Substitutions in a minibinder against a cupin domain protein

We begin with a 64-residue minibinder, modelled with three strands and a helix set against its target, a cupin domain-containing protein from Pseudomonadota. Every structure and every effect on binding described here was predicted by computation, and none was measured.

The target sequence: MFKQHMLSRLVWPGAAVLGALTFAAQPALAGECPADKIKPNAQQMVDYKPVGVTDVTLGAIDLGKQPAHIEGRELRFRKLTIAPGGIVPWHSHDDRPALIFVQQGEIVEYASNCVDPIVHKAGDIRPEVYGTSHWWKNLGRETVILYVGDVRKDPNDHHM

The starting binder: MREPERFELENGRIGYRVVNERGQVVATTVFPPDADPDDEEAIEEAEAALDEQYEAYLRRQAAQ

The two are predicted to dock like this:
Amino acid sequence: MFKQHMLSRLVWPGAAVLGALTFAAQPALAGECPADKIKPNAQQMVDYKPVGVTDVTLGAIDLGKQPAHIEGRELRFRKLTIAPGGIVPWHSHDDRPALIFVQQGEIVEYASNCVDPIVHKAGDIRPEVYGTSHWWKNLGRETVILYVGDVRKDPNDHHM
Amino acid sequence: MREPERFELENGRIGYRVVNERGQVVATTVFPPDADPDDEEAIEEAEAALDEQYEAYLRRQAAQ
């Protein structure tokens, strides 16, 4: 008989209380390109430089050394901060899939394959795959915090 | 394609964009959440951002 009360972790069922937020009706539309706005080459490149952005790698895994054997690639986890008015310049995910989680603030994405700007709020996750190029701007008054997982070409792999 | 068009997102946010003759967006902006999209200064700021993007777009076209 056990129960180690892993159950002591159950002392905090308070997470269930948070699920009663009245804004549940909109989360599926926030952070996504509306289906009727998805269009290849919908937006042209915008050539801004980075403004007010920090980008720190928190950790990485060499995938060539894992059982998956994805040679020349690393799984990276990053934290970005974008000051009010800050700009993340145009970049492509054609060879760098990513998952972006908005920890804090609100930020607007301008994506190559969406006619409309896409507003992302805290709690949103944005998958980024082949065919997406985009730039981002913090139009709010808070610092935006993003956590990003991506798979990129290993910058230290020169065996080509 | 100099005439910017005003648009509204599903969440009620307002933006301006410039569309070229091929139907592609070549400049775009969204009013900040605390801005009044009918305020003259906010509109001037939005138009300045569009002009900056559009001029950069023209330079890229000329260099290609």
């Amino acid at each position: 008989m056990f129960k180690q009360h892993m159950l002591s972790r159950l002392v905090w069922p308070g997470a269930a209380v948070l699920g009663a937020l009245t804004f549940a009706a909109q989360p599926a539309l926030a952070g996504e390109c509306p289906a009727d706005k998805i269009k290849p080459n919908a937006q042209q490149m915008v050539d801004y430089k980075p403004v007010g952005v920090t980008d720190v790698t928190l950790g990485a895994i060499d995938l060539g050394k894992q059982p998956a054997h994805i040679e020349g690639r690393e799984l990276r986890f990053r934290k970005l901060t974008i000051a009010p008015g800050g700009i993340v310049p145009w970049h492509s995910h054609d060879d760098r899939p990513a998952l972006i989680f908005v920890q804090q603030g609100e930020i607007v994405e301008y994506a190559s394959n969406c006619v409309d700007p896409i507003v992302h709020k805290a709690g949103d996750i944005r998958p980024e795959v082949y065919g997406t190029s985009h730039w981002w701007k913090n139009l709010g008054r808070e610092t935006v915090i993003l956590y990003v997982g991506d798979v990129r070409k290993d910058p230290n792999d020169h065996h080509m | 394609m100099r005439e910017p068009e005003r648009f509204e997102l599903e969440n009620g946010r307002i933006g301006y964009r410039v569309v070229n003759e091929r139907g592609q967006v070549v400049a775009t902006t969204v009013f900040p959440p605390d801005a009044d999209p009918d305020d003259e200064e906010a509109i001037e700021e939005a138009e300045a951002a569009l002009d900056e993007q559009y001029e950069a777009y023209l330079r890229r076209q000329a260099a290609q």

The binder's third strand ran alongside a target loop, with Val25 making backbone hydrogen bonds to target Ala42 and Gln44. Binder Phe7, Thr28 and Val30 lay over a patch formed by target Tyr110, Pro117 and Leu139. Binder Arg13, Arg17 and Asp34 formed salt bridges with target Glu106, Asp116 and Arg141, respectively, and the helix rested against target Tyr48. Each round altered the best design so far, the incumbent, and was judged against it.

The first round tried Ala35→Ile, at a binder loop position with no steady target contact. Per the model, the substitution probably boosted affinity, and it was carried forward. Isoleucine made no steady contact either, but binder Leu9 now touched target Pro117, and binder Gly23 gained a backbone hydrogen bond to target Lys39. The larger side chain may have helped indirectly, by influencing how the binder sat.

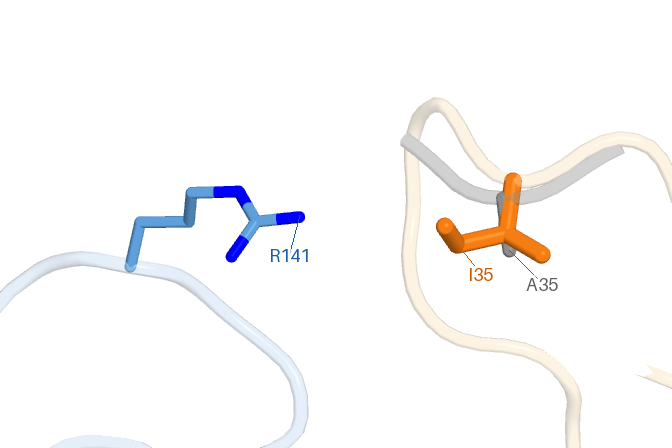
Ala35→Ile, with the old side chain in gray, the new one in orange and target Arg141 in blue. Here and below, any dashes link polar atoms that lie close in one sampled model; the text goes by what most predictions agree on, which may be fewer bonds.

Round two combined Phe7→Ser/Glu10→Asp. Phe7, on the first strand, had rested on target Pro117, and Glu10, in the following loop, on target Pro34. Predicted target engagement was greatly reduced relative to the incumbent. Ser7 only grazed target Asp116, while Asp10 lay against target Ala28 and Pro34, and hydrogen bonds from binder Arg17, Gly23 and Gln24 disappeared as other contacts formed. Losing an aromatic ring against proline was a plausible cause, although this round could not separate the two substitutions.

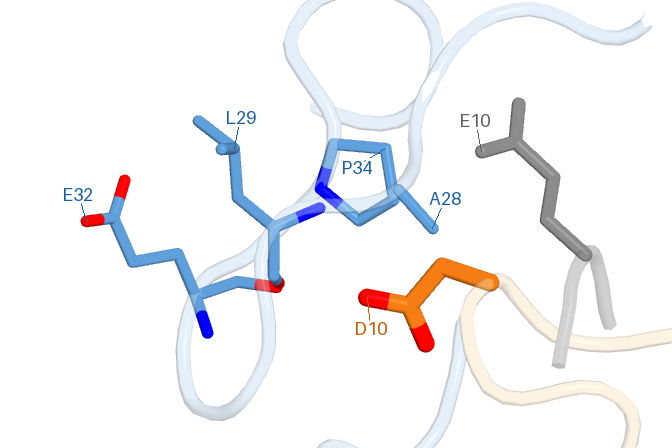
Glu10→Asp near target Ala28, Leu29, Glu32 and Pro34, with the old binder laid onto the new pose.

Round three tried Arg17→Lys/Val30→Lys. Arg17, on the second strand, had paired with target Asp116 and hydrogen-bonded to the backbone of Val115, close to the like charge of Lys37. Val30 had covered target Tyr110, Pro117 and Leu139. The variant's computed affinity fell far below the incumbent's. It could not be placed reliably on the target, so there were no new contacts to read. A charge on a hydrophobic patch may have been costly, as may the loss of arginine's broad hydrogen-bonding group.

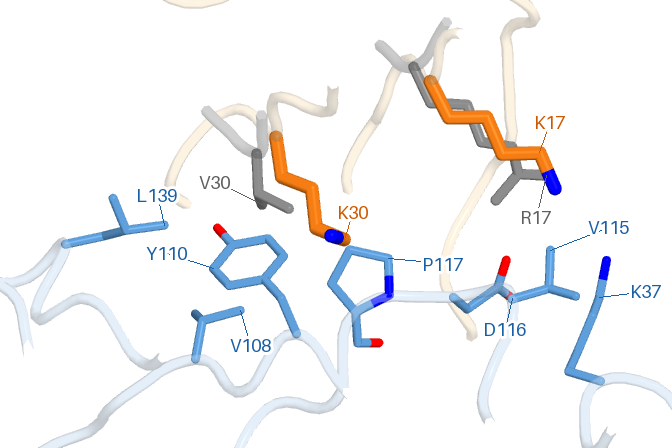
Arg17→Lys/Val30→Lys laid onto the earlier pose, among target residues including Tyr110, Val115, Asp116, Pro117 and Leu139.

In round four, Leu9→Val shortened a first-strand side chain that lay against target Asp116 and Pro117. What happened to predicted binding was that it went down. Valine kept the contact with Asp116 but not with Pro117, and binder Thr28 lost touch with that proline too. Leucine's extra reach probably helped fill this part of the interface.

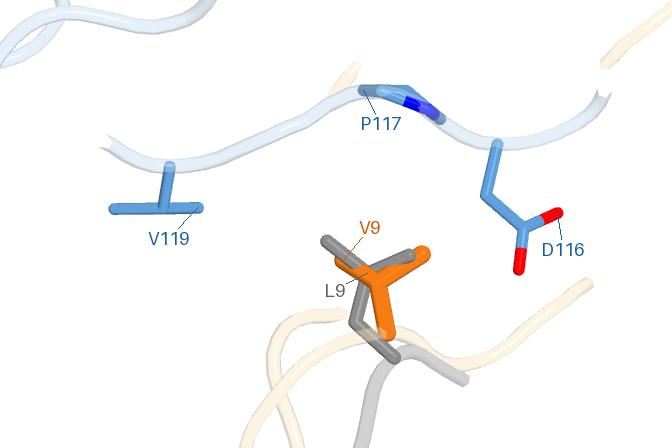
Leu9→Val beside target Asp116, Pro117 and Val119.

Round five made Val25→Thr, where the third strand hydrogen-bonded to target Ala42 and Gln44 and leaned on Gln43. The modelled complex seemed about as tightly bound, and the incumbent stayed. Threonine kept all of those contacts. That made chemical sense, since the hydrogen bonds belonged to the backbone and threonine has much the same branched shape as valine.

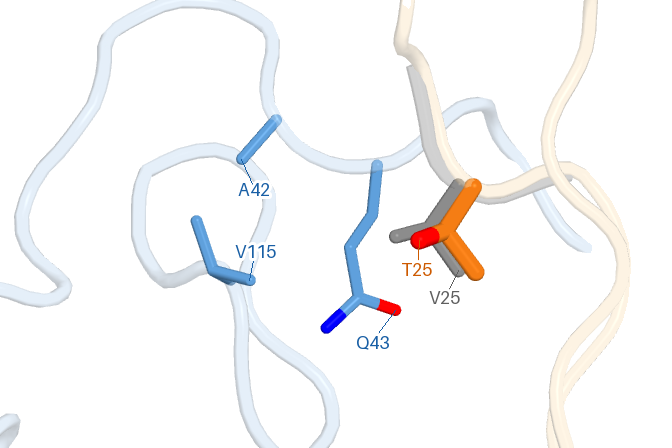
Val25→Thr with target Ala42, Gln43 and Val115.

Round six moved to the helix with Ala49→Glu, where alanine had only brushed target Tyr48. Here, predicted binding got better, and Glu49 joined Ile35 in the incumbent. The glutamate formed a salt bridge with target Lys137. A long acidic side chain is a natural partner for lysine, though the appearance of that bridge did not establish it as the cause of the gain.

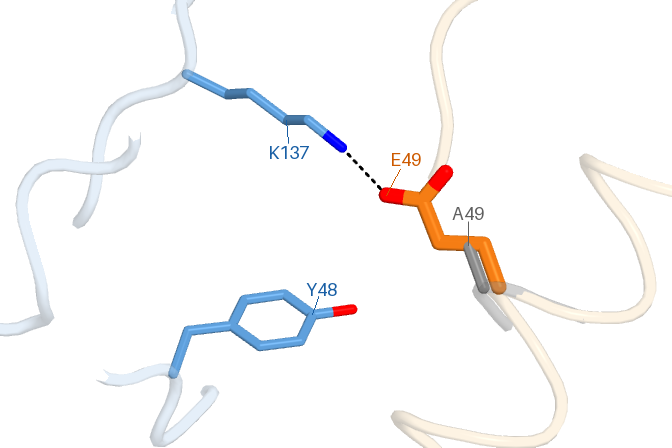
Ala49→Glu with target Tyr48 and Lys137.

Round seven, Ile35→Ala, restored the original residue at a loop position that still had no steady target contact. According to the model, this probably lowered affinity, so Ile35 stayed. Alanine made no steady contact itself, but the binder shifted on the target. Although some new contacts formed, Arg17 lost its bonds to target Val115 and Asp116, and Leu9 left Asp116. This supported the idea that isoleucine influenced the pose from outside the interface.

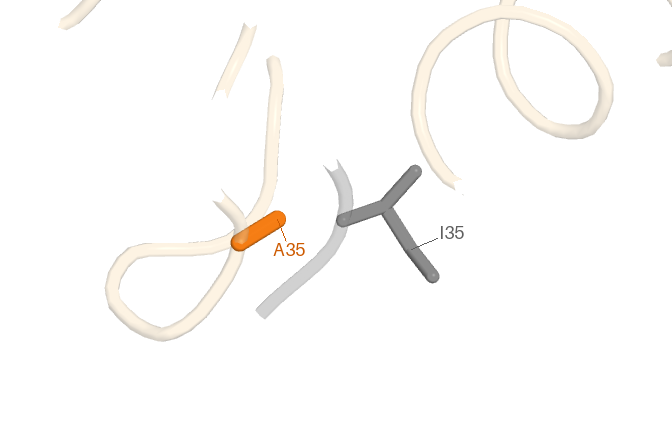
Ile35→Ala, with no target residue close enough to be drawn.

Round eight tried Glu49→Asp, shortening the side chain that paired with target Lys137. The effect on modelled engagement was a large reduction. Aspartate still made the salt bridge, but binder Arg17 and Gly23 lost hydrogen bonds, and Val30 exchanged target Tyr110 for Val108. The shorter side chain may have held its partner at the expense of the fit elsewhere. Evidently the charge pair alone was not enough.

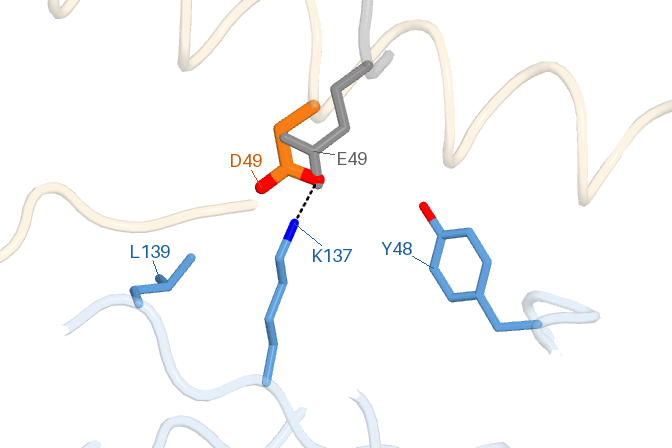
Glu49→Asp with target Tyr48, Lys137 and Leu139.

Round nine made Pro32→Ala in a binder loop that rested on target Leu139. The variant's predicted affinity roughly matched the incumbent's, and proline was retained. Alanine touched the same leucine, suggesting that a small nonpolar side chain was sufficient there without the ring.

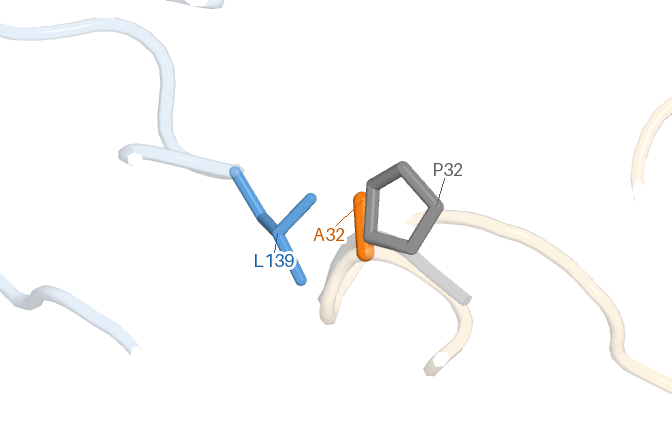
Pro32→Ala beside target Leu139.

Round ten paired Gly23→Asn/Glu52→Asp. Gly23 had made a backbone hydrogen bond to target Lys39, while Glu52, on the helix, scarcely reached target Tyr48. Binding, as computed, went down. Asp52 gained a hydrogen bond to Tyr48, but Asn23 had no steady target contact, and binder Val30 came away from target Tyr110 and Pro117. Glycine may have allowed a backbone shape or close approach that asparagine did not, but either substitution could have been responsible.

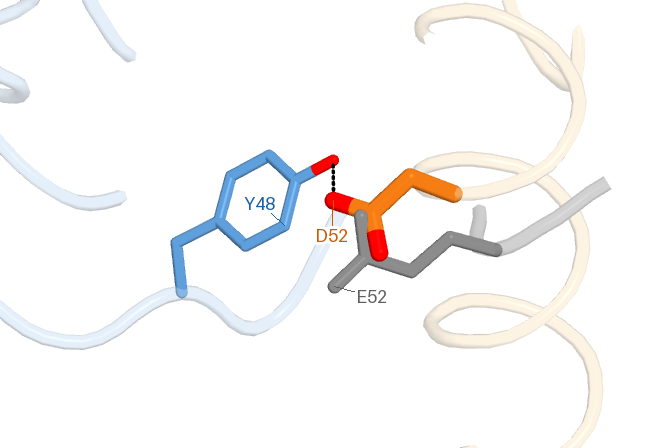
Glu52→Asp beside target Tyr48.

Round eleven changed that helix position alone, with Glu52→His, again starting from a glancing contact with target Tyr48. With this substitution, the predicted complex seemed more loosely bound. Histidine settled against the tyrosine, and no loss appeared elsewhere, so the contacts did not explain the result.

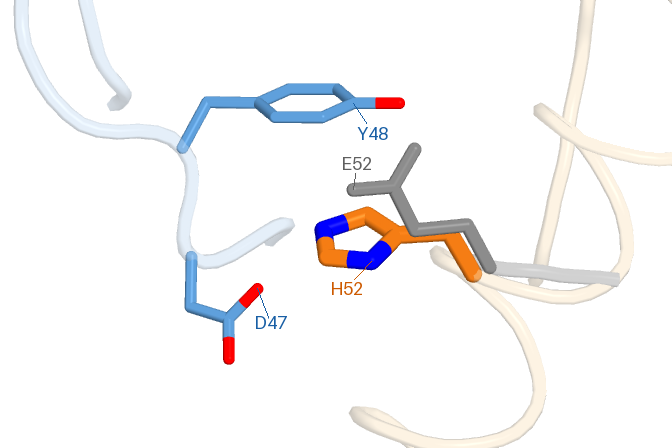
Glu52→His with target Asp47 and Tyr48.

In round twelve, Arg17→Asp reversed the charge of the residue that bonded to target Asp116 and the backbone of Val115. When it came to predicted binding, things got much worse. No dependable pose emerged. Aspartate would have given up arginine's reach and hydrogen-bond donors while setting a negative charge beside Asp116, which probably outweighed any relief from repulsion by target Lys37.

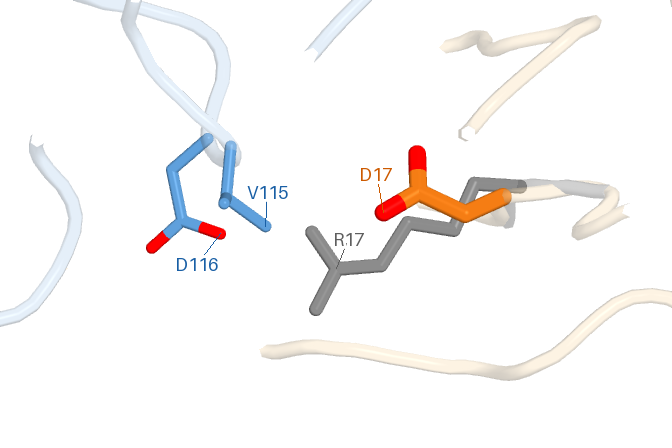
Arg17→Asp laid onto the earlier pose, with target Val115 and Asp116.

Round thirteen combined Phe7→Val/Arg13→Glu. Phe7 had sat on target Pro117, and Arg13, on the second strand, had paired with target Glu106. Per the model, the pair probably lowered affinity a great deal. The variant's position on the target was too uncertain to assign contacts. A smaller side chain over the proline and an acid facing another acid were both plausible causes.

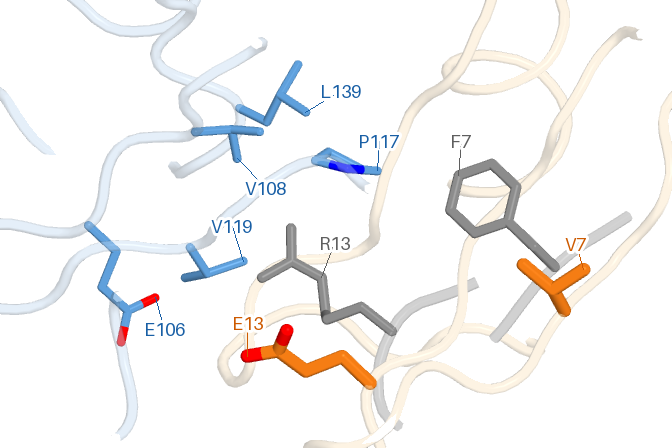
Phe7→Val/Arg13→Glu with target Glu106, Val108, Pro117, Val119 and Leu139.

Round fourteen tried Ile14→Val/Thr28→Val. Ile14, on the second strand, had no steady target contact, while Thr28, on the third, lay against target Tyr110 and Pro117. Predicted engagement improved, and both substitutions entered the incumbent. Val28 kept the same partners, Val14 remained without any, and binder Gln24 gained a hydrogen bond to the backbone of target Asn41. Exchanging a hydroxyl for a methyl group may have suited the two rings, though an indirect contribution from Val14 could not be excluded.

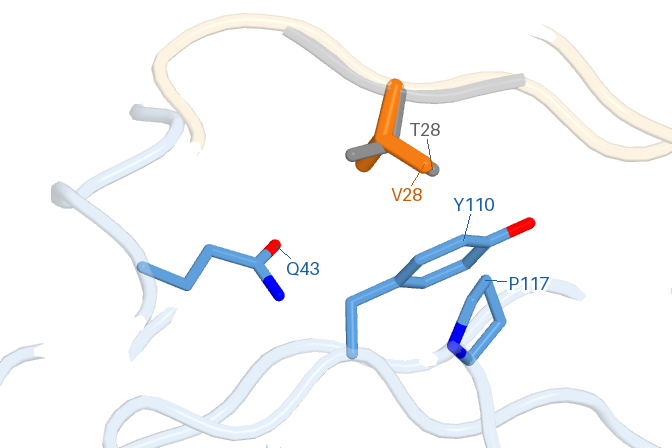
Thr28→Val with target Gln43, Tyr110 and Pro117.

Round fifteen took Glu10→Asp on its own. By then, Glu10 was hydrogen-bonded to the backbone of target Ala28. The variant's computed affinity was comparable to the incumbent's, and glutamate stayed. Aspartate lost that bond and only skimmed target Pro34, so the bond seemed to matter little. This also pointed to Phe7→Ser as the likelier cause of the drop in round two, although the surrounding design had since changed.

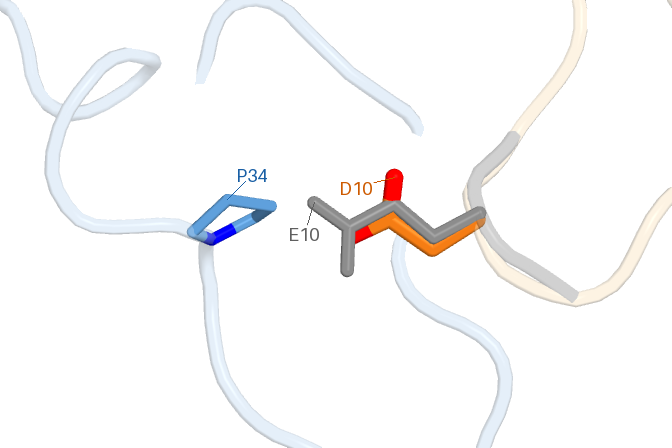
Glu10→Asp near target Pro34, with the old binder laid onto the new pose.

Round sixteen made Arg13→Ile/Arg60→Leu. Arg13 had formed its salt bridge with target Glu106. Arg60, on the helix, had paired with target Asp47, lain against Met45 and hydrogen-bonded to that methionine's backbone. What happened to modelled binding was that it dropped sharply. Ile13 and Leu60 made only faint contact with target Val119 and Met45, respectively, and both salt bridges were gone. Shorter nonpolar side chains were probably poor partners for these acidic sites, but the cost could not be divided between them.

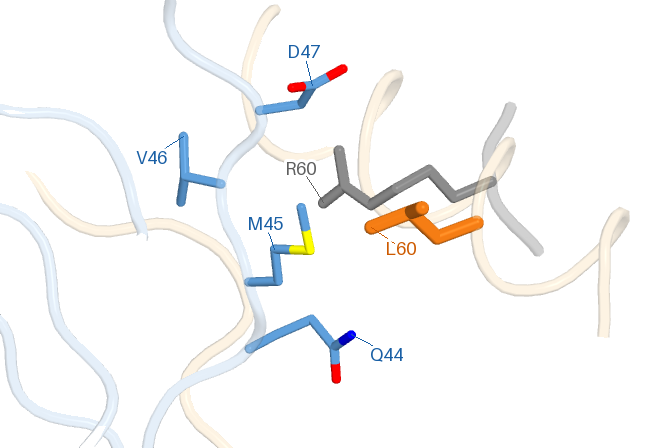
Arg60→Leu with target Gln44, Met45, Val46 and Asp47.

Round seventeen tried Glu49→Pro, replacing the helix residue that paired with target Lys137. The predicted complex seemed about as tightly bound, and glutamate was kept. Proline made no salt bridge and merely brushed target Tyr48. So proline held level without the bridge, while aspartate had fared far worse with it. Position 49 may have acted through local shape or the seating of the helix, but the contacts did not settle the matter.

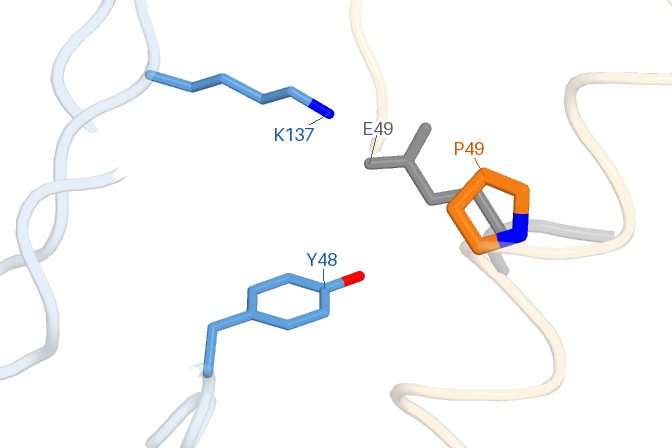
Glu49→Pro with target Tyr48 and Lys137.

In round eighteen, Phe31→Tyr added a hydroxyl to a loop residue that only just reached target Leu139. Here, predicted binding got worse. Tyrosine's contact was equally marginal, but binder Pro32 left Leu139, Asp34 lost its salt bridge to target Arg141, and Arg60 no longer lay against target Met45. Accommodating the hydroxyl may have disturbed the loop.

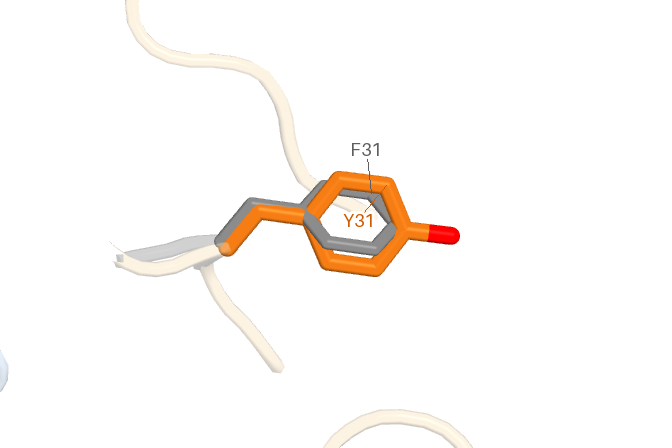
Phe31→Tyr, with no target residue near enough to be shown.

The best design overall was therefore the one from round fourteen, carrying Ile14→Val/Thr28→Val/Ala35→Ile/Ala49→Glu. It was predicted to bind far better than the starting design, and its interface was modelled with confidence.

Its sequence: MREPERFELENGRVGYRVVNERGQVVAVTVFPPDIDPDDEEAIEEAEAELDEQYEAYLRRQAAQ

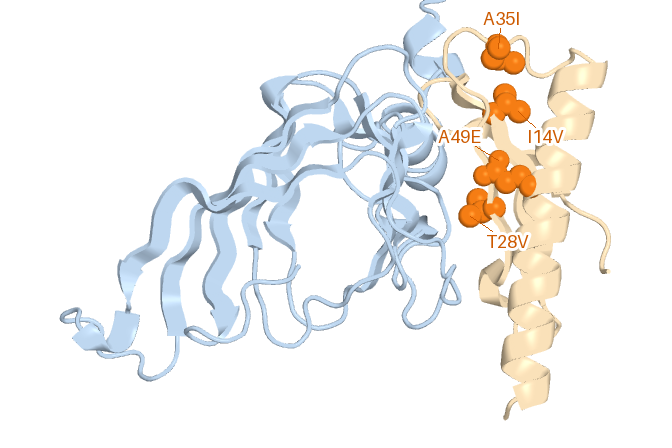
The whole final complex, with the target in pale blue, the binder in pale orange and the side chains that differ from the start as orange spheres.

So what did this target want from a binder? The predictions favored nonpolar cover over target Tyr110, Pro117 and Leu139, supplied by the binder's aromatic Phe7, a leucine rather than a valine at position 9, and valines at 28 and 30. Around that patch, they favored arginines at binder positions 13, 17 and 60, facing target Glu106, Asp116 and Asp47. Of all these, only Leu9 and Arg17 were changed alone, so the case for the others rested on paired substitutions. The best design also kept backbone hydrogen bonds from Gly23 and Val25 to the target loop, with threonine an acceptable alternative at 25.

Elsewhere on the binder, the predictions preferred isoleucine to alanine at 35 and phenylalanine to tyrosine at 31, despite little or no direct contact. They accepted glutamate or proline at 49, aspartate at 10 and alanine at 32. They argued against aspartate at 17 or 49 and histidine at 52, and against variants that put charge on the nonpolar patch or removed the arginines. Keeping or gaining a single contact was no guarantee of better predicted binding, so each side chain had to be judged by how the whole interface sat around it.